# An antibody Fv on the strands and helices of an FMN-binding protein

The surface covered by this antibody Fv was a set of β-strands and the helices beside them, on an FMN-binding protein from Clostridioides (the sequence may be one domain of it). It offered exposed backbone, polar and aliphatic side chains, and charges of both signs. The structures and all effects on binding described here were a prediction model's presumably reasonable guesses, not measurements.

Target: MVVKDIDINNVKNGIYTGSADNNLVKATVSVEVNNGKIQNINILKHDHLLGKPAEKITTSIIKQQSLDVDAITSATYSSNTIRKAVENALRKGE

Starting Fv: VH: EVQLVESGGGLVQPGGSLRLSCAASGFTSDRYVMHWVRQAPGKGLEWVGWIYFKDGESDYADSVKGRFTISADTSKNTAYLQMNSLRAEDTAVYYCARQEMAFKYWGQGTLVTVSS VL: DIQMTQSPSSLSASVGDRVTITCRASQDVGINLAWYQQKPGKAPKLLIYSASSLQSGVPSRFSGSGSGTDFTLTISSLQPEDFATYYCQQNFSAPWTFGQGTKVEIK

Folding the sequences together gives this model.
């Protein structure tokens, strides 16, 4: 599962959902974009076994305004699945 | 001017089915998440589930998963809650709410009573 | 699931009093915390979103504070129309859970 960073300035204002599934972890997020910035990321679905700590990666994405953030320790599968869901959401607004 | 109106509530026996509607007006986009929230008489608020209008993706609270289905008809700006295998504990006022940063817009609610 | 615990469950206060209601999340929700007011027979009304942002049209006597796990709703000078039940809600991660509510009664 490869996550590619995106220029958020190219994303139109709006709320977008994005989903990702790596067979062990499933995630769906909603992402709000306004004036070239991610304003909020909400987790709508996160099917996992031990990945709950990775949900904080949405805070890192908002703080850094980038998908290129470190995975949460001991929760790499969920971290990368959530990052991919956010990428998929943002691509809907390009 | 944004308005949400629920309908379809009523009295139903345990094991029965009911379909609620949430008609939305006063907005121009299908890029939003609609939620169902319920409140049993004299109790607090309980989240039921959500749908993204544009693509129809949905998910549910564990208490209703497998029994309830949320769907949308974007041409009518209407979301639906299909409730099957109803139980007494499903008795509540059912609200639809539109997600922004939080639940900014709510309907007035529709009462579902599950009783013999 | 993230549990939201409000304190107190109910309170009585006089017009003009400063009222404080607290909400504690069982885990860190950042600022993804909202406050709602609900009057009998009515739908909830959004007061505060993102922990501290006042919703348009809500009187400035309402304010919110906190982040992480501990949050507060303050009514700086209670008015007769503030008689209602107040709910906090986290919207960080589904299921998006509500506190049990705080009933505010006017003495």
């Amino acid at each position: 599962m490869v996550v590619k960073d995106i220029d958020i300035n190219n994303v139109k204002n709006g709320i977008y959902t994005g989903s990702a599934d790596n067979n062990l972890v499933k995630a769906t997020v909603s992402v709000e974009v306004n004036n070239g910035k991610i304003q909020n990321i909400n987790i709508l679905k996160h099917d996992h076994l031990l990945g709950k700590p990775a949900e904080k990666i949405t805070t890192s994405i908002i703080k850094q305004q980038s998908l290129d953030v470190d995975a949460i320790t001991s929760a790499t599968y969920s971290s990368n699945t959530i990052r991919k869901a956010v990428e998929n959401a943002l691509r809907k607004g390009e | 001017e944004v308005q949400l109106v629920e309908s379809g509530g009523g009295l139903v026996q345990p094991g029965g089915s009911l379909r609620l509607s949430c008609a939305a007006s006063g907005f121009t986009s299908d890029r939003y998440v609609m939620h169902w929230v319920r409140q049993a008489p004299g109790k607090g608020l309980e989240w039921v589930g959500w749908i993204y209008f544009k693509d129809g993706e949905s998910d549910y609270a564990d208490s209703v998963k497998g029994r309830f289905t949320i769907s949308a008809d974007t041409s009518k700006n209407t979301a639906y809650l299909q409730m099957n295998s109803l139980r007494a504990e499903d008795t509540a006022v059912y609200y639809c709410a539109r997600q922004e940063m939080a639940f900014k817009y709510w309907g007035q609610g529709t009462l579902v009573t599950v009783s013999s | 699931d993230i549990q939201m615990t409000q304190s107190p469950s109910s309170l009585s206060a006089s017009v003009g009093d400063r009222v404080t209601i607290t909400c504690r999340a069982s885990q860190d929700v950042g600022i993804n915390l909202a406050w709602y007011q609900q009057k009998p027979g009515k739908a909830p009304k959004l007061l505060i979103y993102s922990a501290s942002s006042l919703q348009s049209g809500v009187p400035s006597r309402f304010s919110g504070s906190g982040s992480g796990t501990d949050f507060t709703l303050t009514i700086s000078s209670l008015q007769p129309e503030d008689f209602a039940t107040y709910y906090c809600q986290q919207n960080f991660s589904a299921p998006w859970t509500f506190g049990q509510g705080t009933k505010v009664e006017i003495k």

Antibody residues carry H: or L: for the heavy or light chain, numbered sequentially along each, and target residues have no prefix. Each mutant was compared with the parent sequence, the best design up to that point.

## The light chain beside Asn42 and Glu55

The first mutant combined L:N91D and L:S93G in CDR-L3. The backbone of L:Asn91 had hydrogen-bonded to Asn42, and L:Ser93 to the helix residue Glu55. Predicted affinity fell sharply. L:Asp91 kept the backbone bond, but L:Gly93 lost Glu55 and only grazed Ile43. Losing the hydroxyl, loosening the loop or adding a charge could each have contributed.

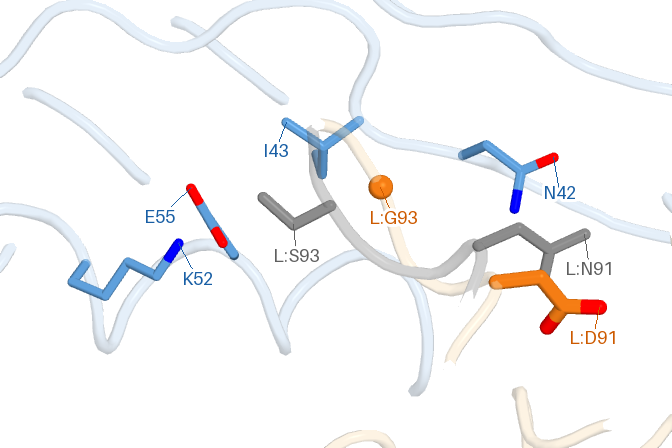
L:S93G and L:N91D near Asn42, Ile43, Lys52 and Glu55, with old side chains gray, new ones orange and target residues blue. Throughout, dashed lines are the polar contacts of just the one model drawn; a bond that most other predictions lack is treated as absent in the text.

L:Q27T and L:S93T replaced a glutamine that brushed Lys52 and the serine bonded to Glu55. The pair was predicted to be harmless but offered no clear gain, so the parent sequence stayed. L:Thr27 made no lasting contact, while L:Thr93 kept the hydrogen bond and packed against Ile43 and Glu55. Threonine presumably preserved what the serine hydroxyl had supplied.

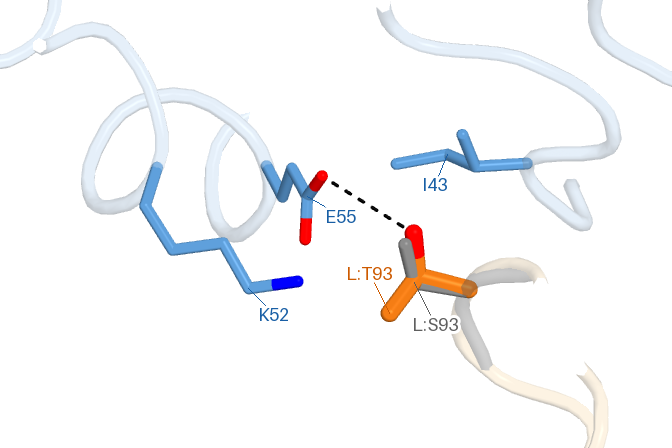
L:S93T with Ile43, Lys52 and Glu55.

L:D28Y changed an aspartate salt-bridged to Lys56, while L:S93R changed the partner of Glu55. This mutant scored far below the parent sequence. L:Tyr28 lay against Lys56 and hydrogen-bonded to Thr59. L:Arg93 formed a salt bridge with Glu55 but came close to Lys52, and L:Trp96 lost its bond to the Ile43 backbone. The new ion pair may not have repaid the lost one and the nearby repulsion.

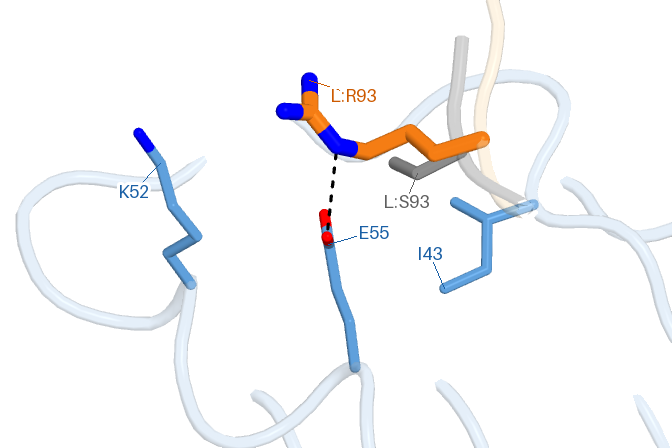
L:S93R beside Ile43, Lys52 and Glu55.

H:V33Y and L:F92P came next. H:Val33 had lightly touched Thr17 and Leu44, and L:Phe92 had rested on Glu55 while sharing a backbone hydrogen bond with Ile43. The combination was predicted to be very harmful. No reliable binding arrangement emerged, so there were no new contacts to read. Proline restricts the backbone and lacks an amide hydrogen, and tyrosine is much bulkier than valine, so either could have disturbed the fit.

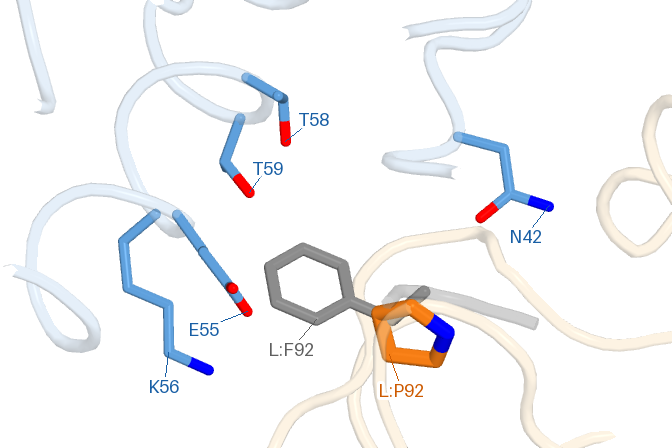
L:F92P with Asn42, Glu55, Lys56, Thr58 and Thr59.

H:E100K reversed a charge in slight contact with Ile15, and L:S93N exchanged the hydroxyl bonded to Glu55 for an amide. Predicted affinity fell. H:Lys100 only skimmed Ile15 and Glu32, forming no salt bridge, while L:Asn93 still bonded to Glu55. H:Glu57 stopped packing on Thr28, but H:Met101 gained contacts, leaving no clear explanation.

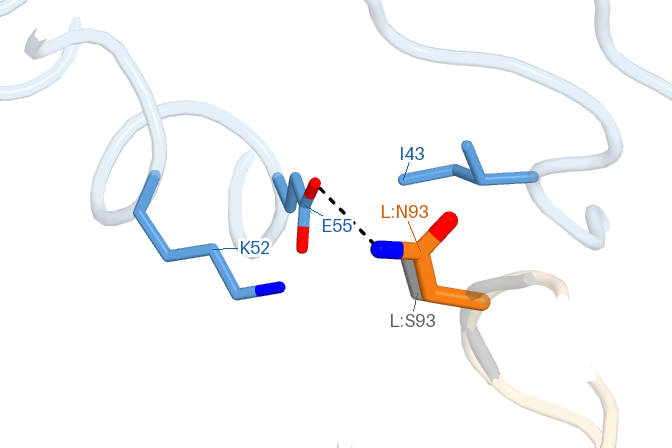
L:S93N near Ile43, Lys52 and Glu55.

## The strand face under both chains

H:S29V altered a serine with no regular target contact, and L:N91T the residue whose backbone bonded to Asn42. Predicted affinity rose, and this mutant became the parent sequence. H:Val29 remained out of contact and L:Thr91 kept the backbone bond. Elsewhere, H:Val33 settled onto Thr17 and Leu44, and H:Tyr52 hydrogen-bonded to Lys92. The benefit was probably indirect, perhaps through loop shape, and could not be assigned to either substitution.

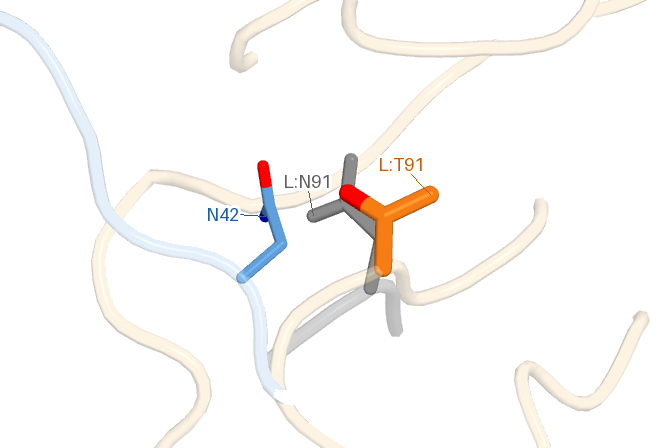
L:N91T next to Asn42.

Two phenylalanines were introduced by H:Y52F and L:S93F. H:Tyr52 had lain on Thr17 and bonded to Lys92, and L:Ser93 had bonded to Glu55. The mutant scored below the parent sequence. H:Phe52 stayed on Thr17, and L:Phe93 packed against Ile43, His46 and Glu55, but both hydrogen bonds disappeared, as did H:Glu57's hold on Thr28. The extra nonpolar contact apparently did not compensate.

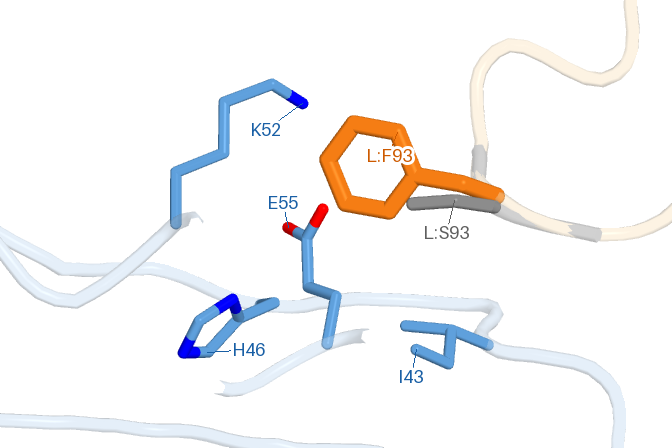
L:S93F among Ile43, His46, Lys52 and Glu55.

H:E57L replaced a glutamate hydrogen-bonded to Ser19 and Thr28. Its companion, L:A94F, enlarged an alanine that sat against Leu44 and paired its backbone with Ile43. A steep fall in predicted affinity followed. H:Leu57 hardly reached its former partners, whereas L:Phe94 kept the alanine's contacts without adding any. Leucine could not accept hydrogen bonds from the two hydroxyls, and the ring may have crowded the strand.

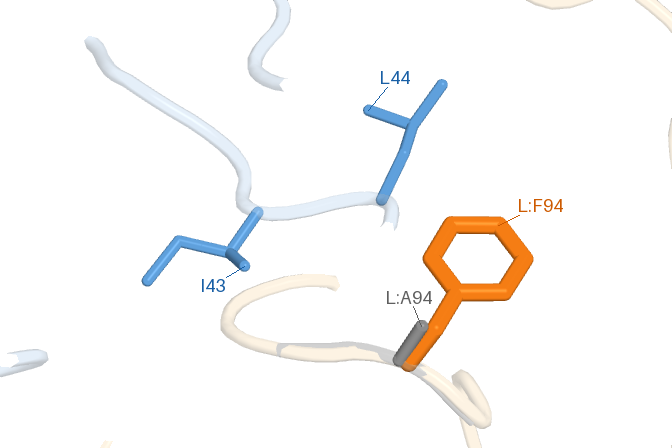
L:A94F with Ile43 and Leu44.

H:Q99N shortened the glutamine bonded to Ser30, and L:S93N again altered the serine at Glu55. Together they were predicted to be strongly harmful. Both asparagines retained those hydrogen bonds, although L:Asn32 lost its bond to Asn42. The shorter reach of H:Asn99 may have shifted the loops, but the contacts did not account for so large a drop.

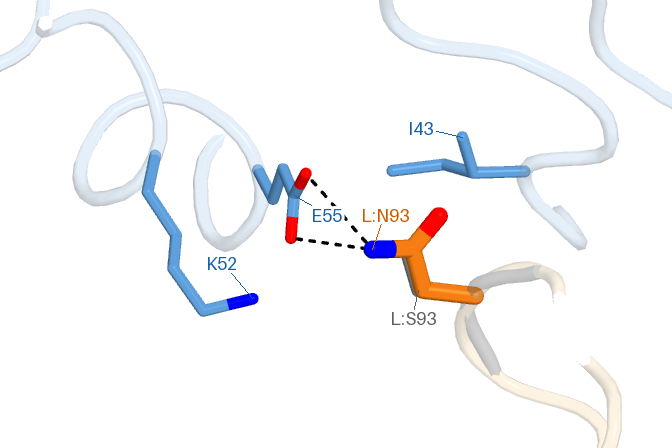
L:S93N alongside Ile43, Lys52 and Glu55.

H:V33L lengthened the valine on Thr17 and Leu44, and L:T91S trimmed the threonine whose backbone met Asn42. The pair scored well below the parent sequence. H:Leu33 kept both contacts and L:Ser91 added a bond to Asn42, yet H:Tyr52 lost Lys92 and H:Met101 left Ile15. Both substitutions removed a β-branched side chain, which may have helped to hold the local shape.

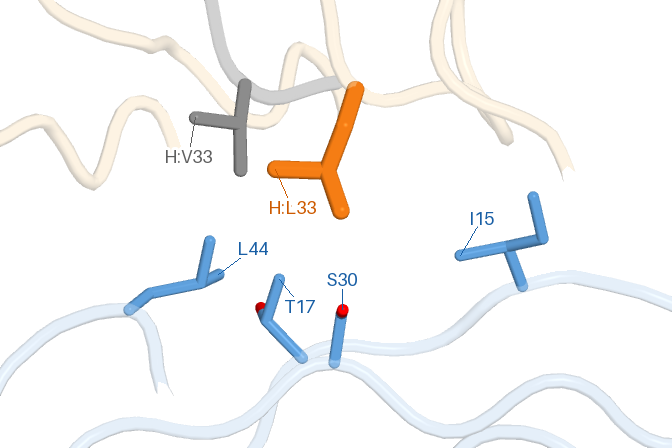
H:V33L with Ile15, Thr17, Ser30 and Leu44.

## The heavy chain around Thr28, Leu44 and Lys45

In CDR-H2, H:F53H changed a residue without a persistent target contact, and H:E57D shortened the glutamate bonded to Ser19 and Thr28. The pair was predicted to be helpful and was carried forward in the parent sequence. H:His53 stayed clear of the target. H:Asp57 gave up Ser19, kept its bond to Thr28 and formed a salt bridge with Lys45. That lysine also gained packing from H:Trp50 and a hydrogen bond from the H:Ser58 backbone, while Lys92 exchanged its bond with H:Tyr52 for a salt bridge with H:Asp55. The shorter acid plausibly seated the loop around Lys45, though H:His53 may have contributed.

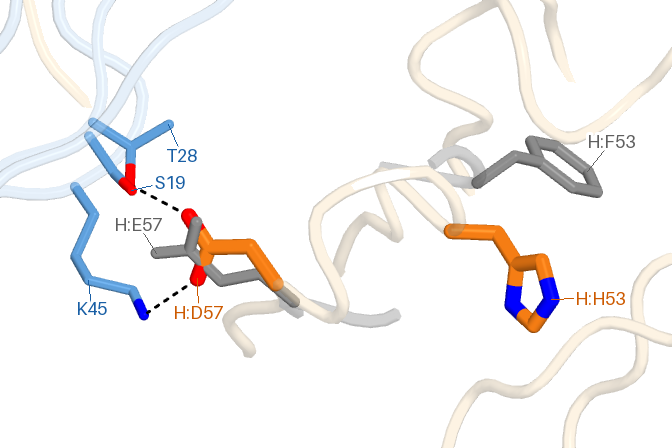
H:E57D and H:F53H with Ser19, Thr28 and Lys45.

H:W50M was paired with L:S93R, at the serine bonded to Glu55. H:Trp50 had covered Thr28, Leu44 and Lys45 and hydrogen-bonded to the Leu44 backbone. Predicted affinity fell a long way, and the complex could not be modelled with confidence. Methionine offers neither the broad ring nor its hydrogen-bond donor, a likely cost, although the arginine had also appeared in an earlier poor mutant.

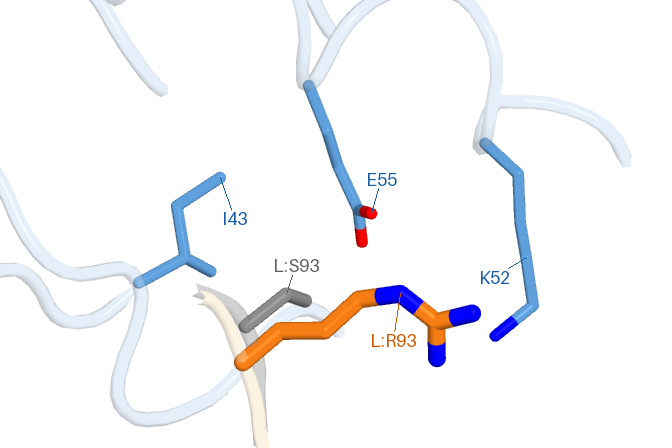
L:S93R with Ile43, Lys52 and Glu55.

Another mutant joined H:Y52N, at the ring lying on Thr17, with L:S93R, opposite Glu55. It scored far below the parent sequence. H:Asn52 scarcely touched Thr17, and L:Arg93 again bridged to Glu55 while approaching Lys52. H:Val33 lost Leu44, L:Phe92 lost Glu55 and L:Trp96 lost its bond to Ile43, suggesting that the fit had loosened under both chains.

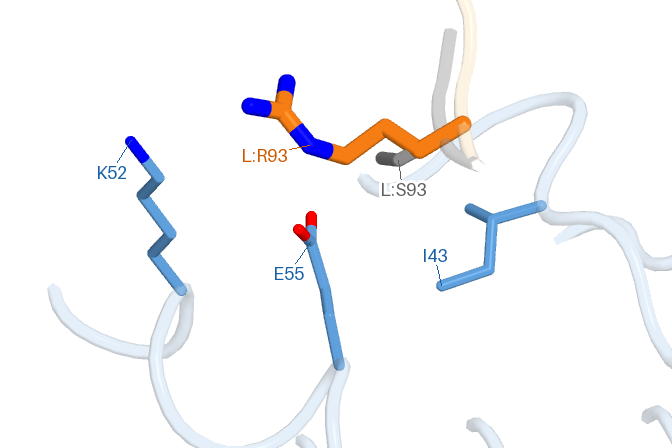
L:S93R near Ile43, Lys52 and Glu55.

H:V33L and L:A94S altered two residues packed on Leu44, the valine also touching Thr17 and the alanine pairing with Ile43. This combination was predicted to be very harmful. H:Leu33 kept Leu44 but lost Thr17. L:Ser94 retained the old contacts and added a bond to the Leu44 backbone. The surroundings of Leu44 may have suited small nonpolar groups better than extra length or a hydroxyl.

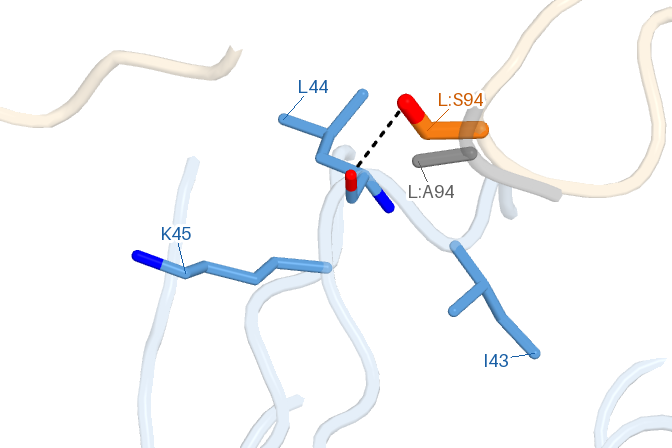
L:A94S beside Ile43, Leu44 and Lys45.

## CDR-H3 at Ile15, Glu32 and Asn40

H:Y32F changed a tyrosine with no stable target contact, and H:M101P a methionine spread over Ile15, Glu32 and Asn40. Predicted affinity was essentially unchanged, and the parent sequence was retained. H:Phe32 made no steady contact, and H:Pro101 packed only on Ile15. The methionine's other contacts may have mattered little, or a stiffer loop may have offset their loss.

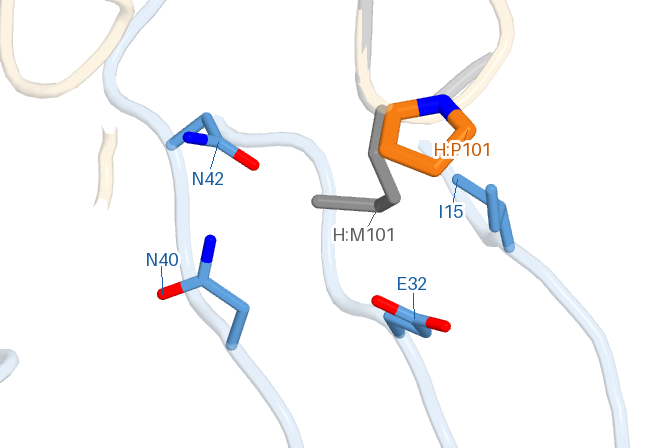
H:M101P with Ile15, Glu32, Asn40 and Asn42.

## What the target surface favored

The best design carried H:S29V, H:F53H, H:E57D and L:N91T. It scored far above the starting Fv, with a confidently predicted interface.

Final Fv: VH: EVQLVESGGGLVQPGGSLRLSCAASGFTVDRYVMHWVRQAPGKGLEWVGWIYHKDGDSDYADSVKGRFTISADTSKNTAYLQMNSLRAEDTAVYYCARQEMAFKYWGQGTLVTVSS VL: DIQMTQSPSSLSASVGDRVTITCRASQDVGINLAWYQQKPGKAPKLLIYSASSLQSGVPSRFSGSGSGTDFTLTISSLQPEDFATYYCQQTFSAPWTFGQGTKVEIK

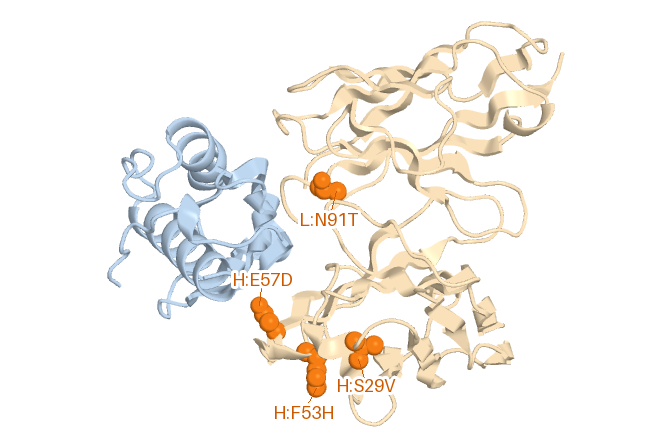
The whole final complex, with the target pale blue, the binder pale orange and side chains that differ from the start as orange spheres.

Because substitutions always came in pairs, preferences at single positions remained inferences. The strand from Asn42 to Lys45 carried the modelled interface, bonding to the backbones of L:Thr91, L:Phe92 and L:Ala94 and packing against H:Trp50 and L:Trp96. Around Leu44 and Thr17, the predictions favored compact nonpolar side chains at H:Val33 and L:Ala94, with aromatic rings at H:Trp50 and H:Tyr52.

Among the polar contacts, they favored a short acid at H:Asp57 for Thr28 and Lys45, the reach of H:Gln99 for Ser30, and a small hydroxyl, serine or threonine, at L:93 for Glu55. Threonine was preferred at L:91, and H:Asp55 supplied a charge partner for Lys92.

The predictions argued against larger residues at H:33, phenylalanine or serine at L:94, proline at L:92, leucine at H:57, and glycine or bulkier residues at L:93, especially arginine beside Lys52. An added hydrogen bond or salt bridge was no guarantee of higher predicted affinity, and the favored designs kept the close fit along the strand.